# A nanobody against the helices of a tetratricopeptide repeat protein

A tyrosine stands out on the helical face of this target, a tetratricopeptide repeat protein from Enterobacterales, among a mixture of charged and hydrophobic side chains.

Target sequence: SWIDQGVNLDEGMKMIRRAVDQRPDDGYIVDSLGWAYYRIGNFEEATKHLERAIDLKPEDPTINDHLGDAYWRVGRKLEARFQ

Starting nanobody: QVQLQESGGGLVQPGGSLRLSCAASGRTFSRFIASWFRQAPGKEREFVAVAFSIRGYTFYADSVQGRFTVSRDDAKNTVYLQMNSLKPEDTAVYYCAIDEGGPGSAGADYWGQGTQVTVSA

Modelled complex:
């Protein structure tokens, strides 16, 4: 059911958060957390964590793409908010 | 206490250019989102452009895409809006805004007083 799908998303998030807790300075794992937030539509948390990931791996093309996507979503929200 | 001061507005003919500046004083920001908004007479304030906190990422309203460029000089605590190919519909008071709380807040933490831009034939 619809509720069961929400539980699956919560479990995936819990696993990623555990991985970050074990390796808080691993840029790839921190990127995974930021991207997970992006996929559930929390673009604010996504940019927060993706900015941390870019601090750890400044030139990584995947992290840069993820941050660009998240920033774009935030920009769209800003534009709509002031309509 | 933080203060934002816009400058660079004025009267310009269609097709012309202006460069707006927004100087922030009172503290240095380590990470922030800088935005420009505008309000024409009798209209609601609308979003124009945003410069995000790192790597030069920017986003523009569709109405100004390709004509306006937002940039920032973090060492000078200053944000710029280069406006090219100006049209009469760009006439408005332009406001600078800074947000430190991240992109999800309901509004910016700080607002400037505004600078008038008038584009007339």
């Amino acid at each position: 059911s619809w509720i069961d799908q929400g539980v699956n998303l919560d479990e995936g998030m819990k696993m990623i958060r555990r991985a970050v807790d074990q390796r808080p300075d691993d840029g790839y794992i921190v990127d995974s957390l930021g991207w997970a937030y992006y996929r559930i539509g929390n673009f604010e948390e996504a940019t927060k964590h993706l900015e941390r990931a870019i601090d750890l791996k400044p030139e990584d093309p995947t992290i840069n793409d993820h941050l660009g996507d998240a920033y774009w979503r935030v920009g769209r929200k800003l534009e709509a908010r002031f309509q | 206490q933080v203060q934002l001061q816009e400058s660079g507005g004025g009267l310009v003919q269609p097709g012309g250019s202006l460069r707006l500046s927004c100087a922030a004083s009172g503290r240095t920001f380590s990470r922030f989102i800088a935005s420009w908004f505008r309000q024409a007479p009798g209209k609601e304030r609308e979003f124009v452009a945003v410069a995000f906190s790192i790597r030069g990422y920017t986003f523009y309203a569709d109405s100004v895409q390709g004509r306006f460029t937002v940039s920032r000089d973090d060492a000078k605590n200053t944000v710029y809006l280069q406006m090219n190919s100006l049209k009469p519909e760009d006439t408005a008071v332009y406001y600078c805004a800074i947000d430190e709380g991240g992109p999800g807040s309901a509004g910016a933490d700080y607002w400037g007083q505004g600078t008038q831009v008038t584009v007339s034939a």

The structures are computed, and every outcome is a prediction from a modeled interface rather than a measurement. Numbering runs sequentially along each chain, without an antibody scheme, making that tyrosine target Y71. Each round mutates the best nanobody so far, called the template, and is compared with it.

## CDR2 and the surface around target Y71

Round 1 introduces S53D and I54V in CDR2. The serine hydrogen-bonds to target E51 and Y71, while the isoleucine rests against target E51, I54 and L67. The predicted effect is negative, and the template stays. No reliable pose emerges; repulsion between the aspartate and target E51 is plausible, though neither mutation is isolated.

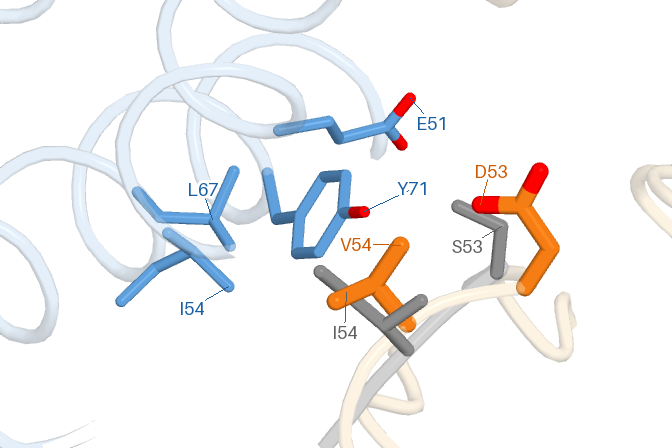
S53D and I54V beside target E51, I54, L67 and Y71, with old side chains gray, new ones orange and target residues blue. Throughout, dashed lines are the polar contacts of just the one model drawn; the text counts only contacts that most of the models share.

Round 2 pairs Y57V with G104Y. Binder Y57 hydrogen-bonds to the backbone of target N64 and lies against G68 and Y71, whereas G104 in CDR3 only grazes target E44. The pair is predicted to weaken binding greatly and is discarded. The variant cannot be placed with confidence, but valine probably lacks the reach to cover the surface left open by the target's glycine.

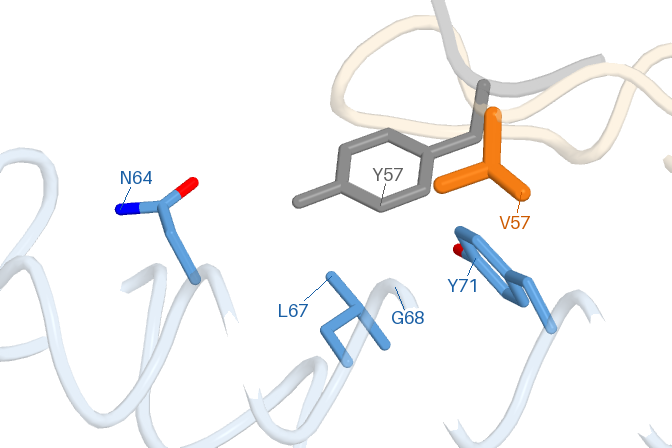
Y57V overlaid on the template pose, near target N64, L67, G68 and Y71.

Round 3 combines Y57M at that position with V50L, which enlarges a valine touching target L78. This is predicted to be strongly deleterious, so neither is kept. The pose is uncertain. Methionine has length but no ring or hydroxyl, and leucine may add crowding.

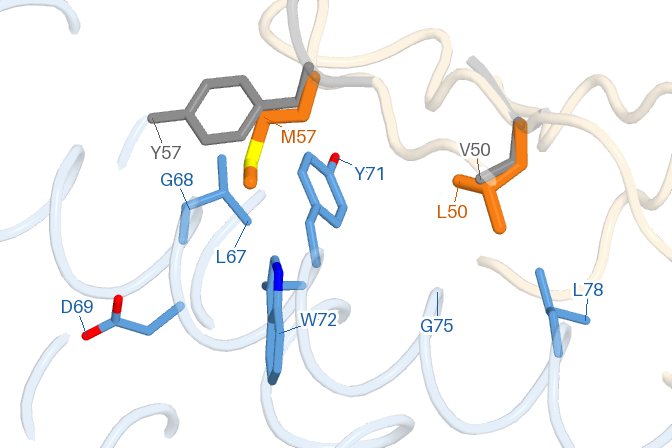
V50L and Y57M on the template pose, around target G68, Y71, W72 and L78.

In round 4, R55G removes an arginine that forms a salt bridge with target E59 and a hydrogen bond with N64, and A106I enlarges a residue skimming target R81. Affinity is expected to be sharply reduced, and the template stands. No dependable pose results. Glycine may both forfeit the polar contacts and loosen CDR2.

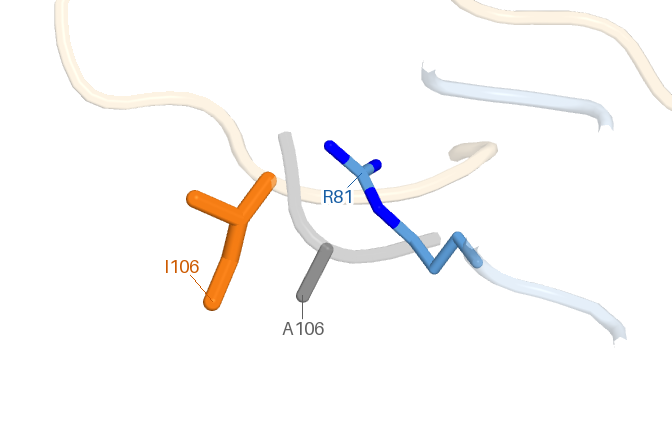
A106I on the template pose, beside target R81.

Round 5 tries F59N and S105E. The phenylalanine lies across target W72, G75, R76 and E79; the serine has no lasting contact. The predicted effect is strongly negative, and both are dropped. Although the pose is unresolved, a small amide seems a poor substitute for a broad nonpolar ring.

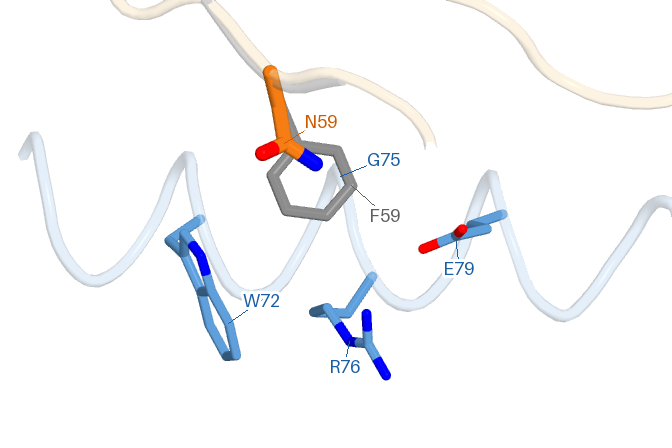
F59N on the template pose, with target W72, G75, R76 and E79.

Round 6 makes F52L, where the ring meets target Y71 and V74, and G104D, at the fringe of target E44. The mutations are predicted to diminish binding severely and are set aside. Without a trustworthy pose, lost aromatic packing and repulsion between acids are both possible causes.

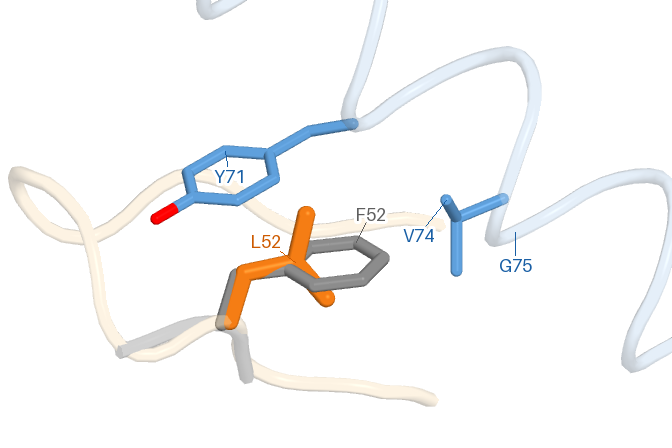
F52L on the template pose, near target Y71, V74 and G75.

Round 7 brings S53N, at the serine bonded to target E51 and Y71, and S105T, which has no steady partner. The pair is predicted to be neutral, leaving the template in place. Binder N53 hydrogen-bonds to and presses against target E51 but loses the bond to Y71, while binder T105 remains free. The lost bond therefore appears dispensable or compensated.

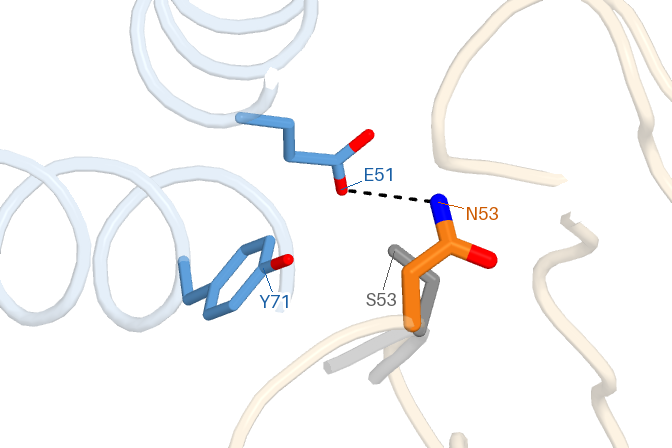
S53N with target E51 and Y71.

In round 8, V50M alters the valine on target L78, and F59Q replaces the ring over target W72 and G75. The changes are expected to reduce affinity greatly and are not retained. No convincing pose is found. Glutamine, like asparagine, probably cannot reproduce the ring's packing, though methionine may contribute.

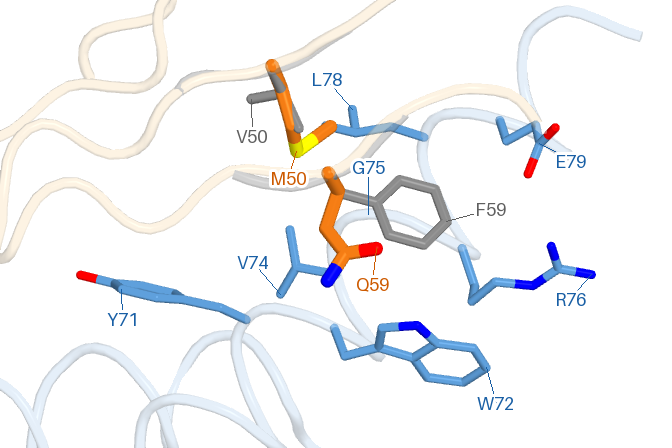
V50M and F59Q on the template pose, around target W72, G75, L78 and E79.

Round 9 changes the same ring through F59D and adds A106Q at the edge of target R81. The variant is predicted to be highly deleterious and is rejected. Its placement is unclear, but aspartate would remove nonpolar surface and could also repel target E79.

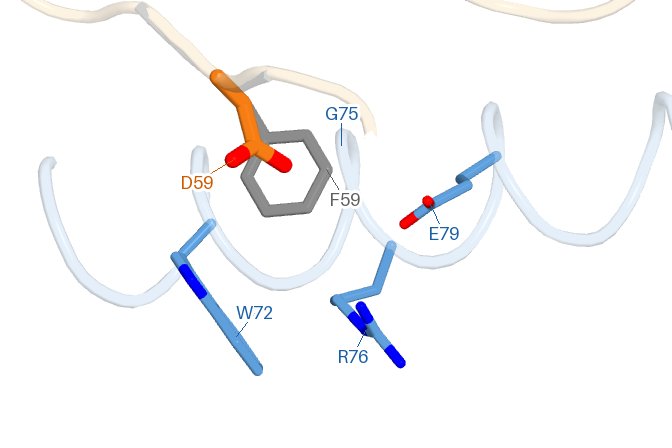
F59D on the template pose, facing target W72, G75, R76 and E79.

Round 10 couples Y57L, at the tyrosine contacting target N64, G68 and Y71, with S105E at the unengaged serine. They are predicted to weaken binding markedly, so the starting design remains the template. The pose is again uncertain. Taken with valine and methionine, leucine suggests that hydrophobicity alone cannot replace this tyrosine.

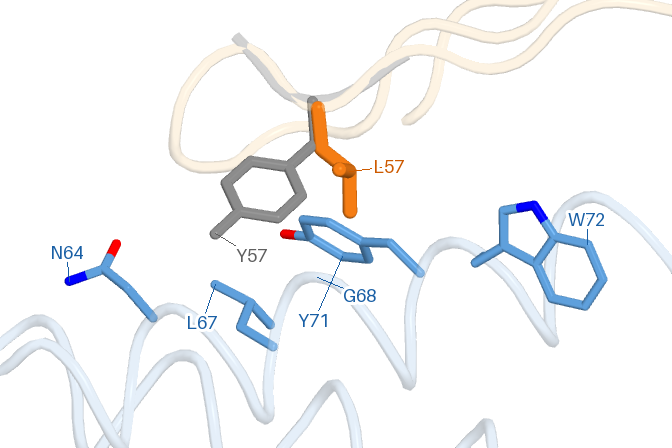
Y57L on the template pose, near target N64, G68 and Y71.

## CDR3 and the surface around target L78

Round 11 introduces D99P and G101F at CDR3 positions lacking any steady target contact. The predicted effect is positive, and the variant becomes the template. Binder P99 now touches target L78, and F101 lies against target E44, V74 and L78. Elsewhere, framework R45 and W111 reach target F82, and binder D109 forms a salt bridge with target R81. Binder D62 loses its backbone hydrogen bond to target E79, and binder P103 leaves target V74. Fuller burial of the hydrophobic patch probably outweighs these losses, although the credit cannot be divided between the mutations.

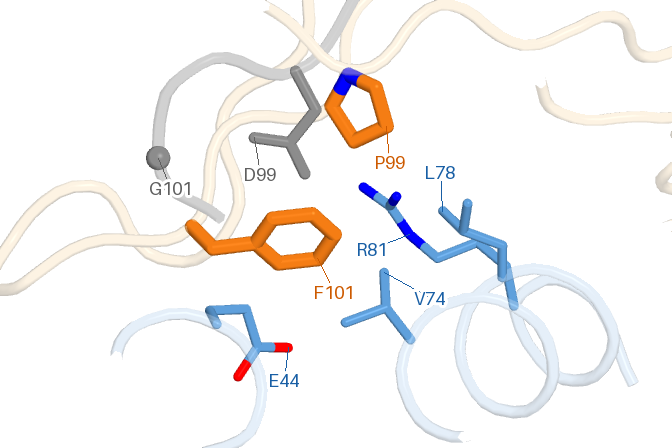
D99P and G101F near target E44, V74, L78 and R81, with the old binder overlaid on the new pose.

Round 12 joins Y57L, again at the tyrosine over target G68 and Y71, to F101W, at the ring on target E44, V74 and L78. The pair is predicted to diminish binding greatly and is not adopted. No reliable pose is available. Because Y57L has already accompanied a large loss, the result says little about tryptophan.

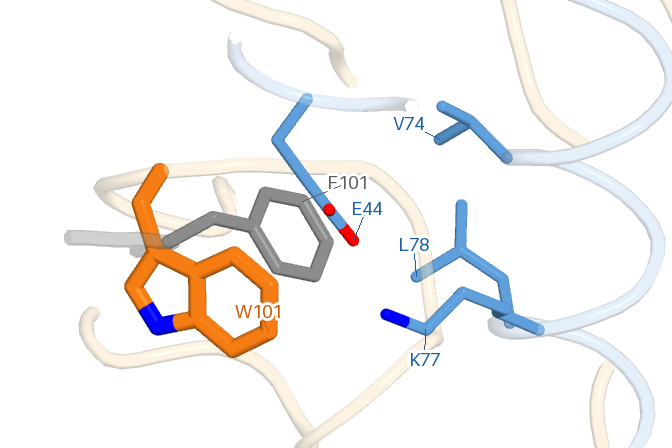
F101W on the template pose, beside target E44, V74, K77 and L78.

## The acidic edge at target E51, D55 and E59

Round 13 makes I54V and D109E. The template's isoleucine touches target E51, I54 and L67, with a backbone hydrogen bond to Y71, and its aspartate pairs with target R81. These mutations are predicted to be beneficial, and both are carried forward. Binder V54 contacts target E51, L67 and Y71, binder E109 keeps the salt bridge, and framework F37 gains contact with target R81. The longer acid may pair more comfortably, but the contacts offer no clear explanation. Valine's acceptance here points toward S53D as the likelier liability in round 1.

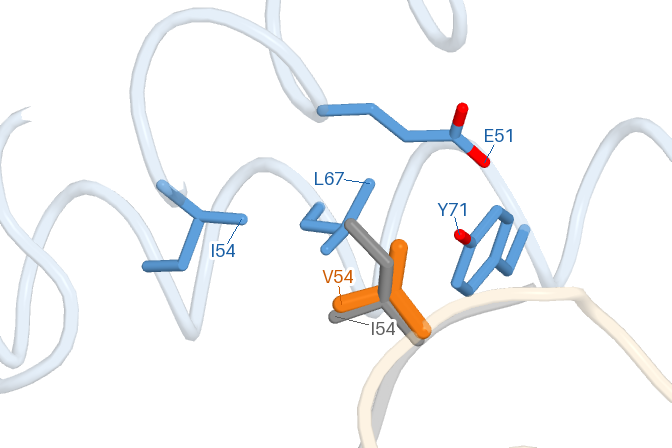
Binder I54V among target E51, I54, L67 and Y71.

Round 14 applies V54R to that valine on target E51, L67 and Y71, and A108N to a residue without a stable partner. The pair is expected to enhance affinity and enters the template. Binder R54 stretches along target E51, I54 and Y71, forms a salt bridge with D55 and hydrogen-bonds through its backbone to Y71; binder N108 stays unengaged. Binder Y57 adds a hydrogen bond to target N64, and binder P103 meets target E51. Meanwhile, binder R31 loses a salt bridge to target E51, and binder R55 no longer rests on target N64. Arginine is the likelier contributor, since its aliphatic stem preserves packing while its charge complements the acidic surface.

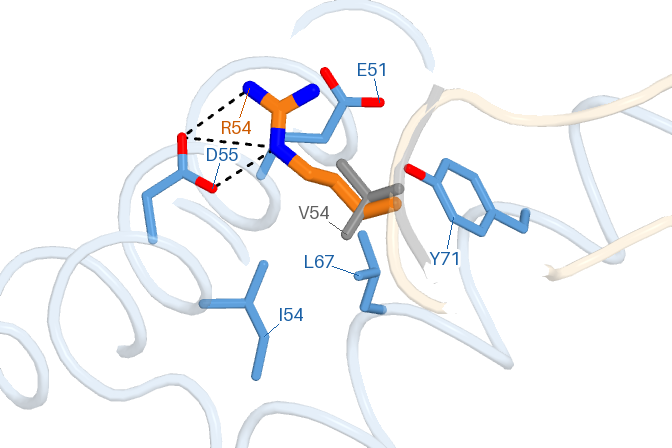
V54R with target E51, I54, D55, L67 and Y71.

In round 15, S53R replaces the serine bonded to target E51, and R54N replaces the arginine paired with target D55. The predicted effect is strongly negative; the template is retained. Binder R53 forms salt bridges with target E51 and D55, and N54 hydrogen-bonds to target Y71 but does not reach target I54. Binder F37 also leaves target R81, and Y57 loses its added bond to target N64. Salt bridges from a neighboring position apparently cannot make up for the disturbed packing.

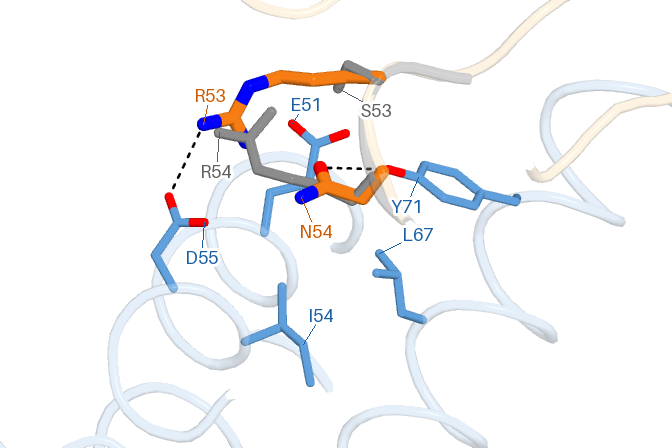
S53R and R54N beside target E51, I54, D55 and Y71.

Round 16 tests R54I and R55G. Binder R54 pairs with target D55, while R55 now touches target I54, bonds to the backbone of P58 and pairs with E59. The mutations are predicted to weaken binding and are dropped. Isoleucine recovers its packing against target E51, I54 and L67, but glycine holds no contact, and binder F37 parts from target R81. Losing the salt bridges on this acidic edge is the probable cost.

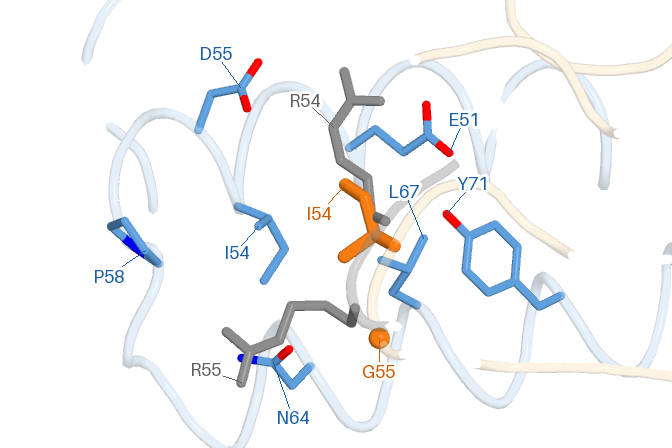
R54I and R55G near target E51, I54, D55, P58 and L67.

## Peripheral loop positions and the center of the site

Round 17 introduces S105G and G107L in CDR3, where neither original residue consistently meets the target. The predicted effect is neutral, and the template is unchanged. Binder L107 settles against target R81 and G105 brushes target K77, but binder Y57 loses a bond to target N64 and binder P103 leaves target E51. The gains and losses may cancel.

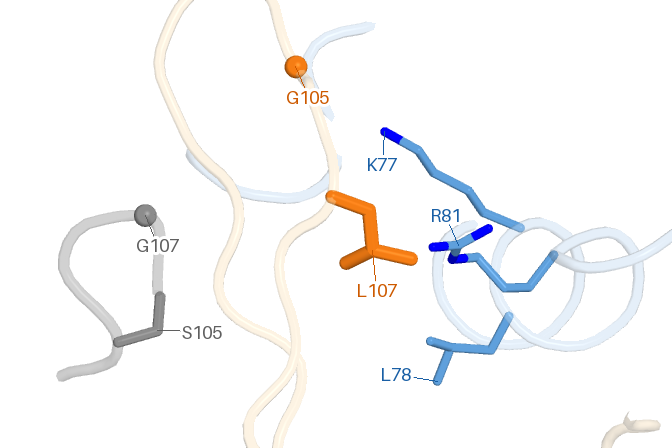
S105G and G107L near target K77, L78 and R81, with the old binder overlaid on the new pose.

Round 18 combines S105G with F29Y in CDR1, another position without a regular target partner. Affinity is expected to stay about the same, and neither is kept. Both new residues remain unengaged, which probably explains the indifference, even though binder P103 again loses target E51.

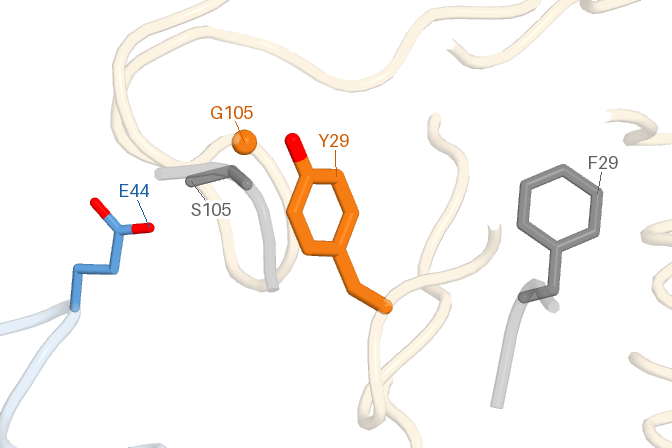
F29Y and S105G with target E44, the old binder overlaid on the new pose.

Round 19 makes S53V, at the serine bonded to target E51, and Y57T, at the tyrosine spanning target N64, G68 and Y71. The pair is predicted to be strongly deleterious and is discarded. The pose shifts: V53 only grazes target E51 and Y71, T57 retains just target Y71, and binder P103 leaves target E51. Threonine has a hydroxyl but seems too short to deliver it to target N64, and valine's side chain cannot hydrogen-bond at all.

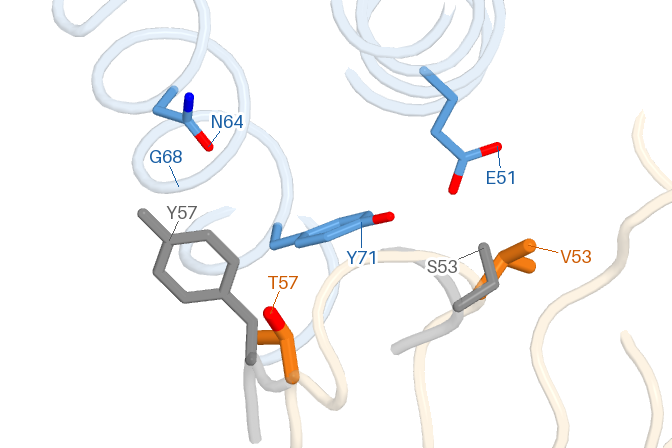
S53V and Y57T with target E51, N64, G68 and Y71.

## The interface as a whole

The best design is the template from round 14, carrying I54R, D99P, G101F, A108N and D109E. Together these are predicted to strengthen binding greatly over the start.

Final nanobody: QVQLQESGGGLVQPGGSLRLSCAASGRTFSRFIASWFRQAPGKEREFVAVAFSRRGYTFYADSVQGRFTVSRDDAKNTVYLQMNSLKPEDTAVYYCAIPEFGPGSAGNEYWGQGTQVTVSA

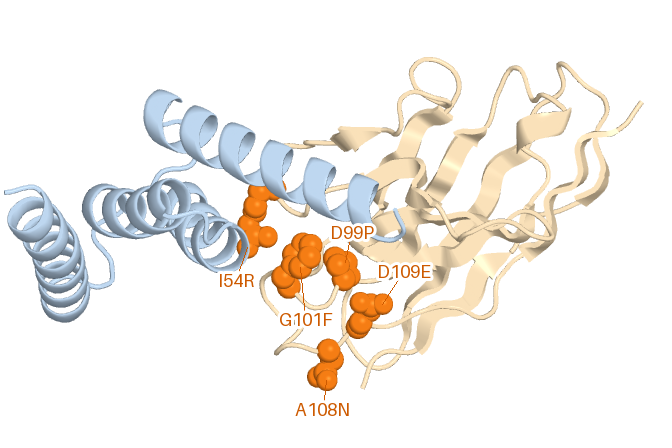
The final complex, with the target pale blue, the binder pale orange and side chains that differ from the start as orange spheres.

The predictions favor an aromatic core in CDR2: F52 against target Y71 and V74, Y57 across target G68 and Y71 with hydrogen bonds to N64, and F59 over target W72 and G75. Every variant that gives up one of these rings fares far worse, although paired mutations make each assignment an inference.

On the acidic edge, they favor arginines at binder positions 54 and 55, facing target D55 and E59, with a small, uncharged hydrogen-bonding residue at 53. Around target V74 and L78, they favor nonpolar cover from binder V50, P99 and F101, supported by an acid at 109 for target R81 and by framework packing on target F82. Changes at binder positions 29, 105 and 107 show no predicted gain. The substitutions to avoid are nonaromatic residues at 52, 57 or 59, glycine at 55, and probably a charge of either sign at 53.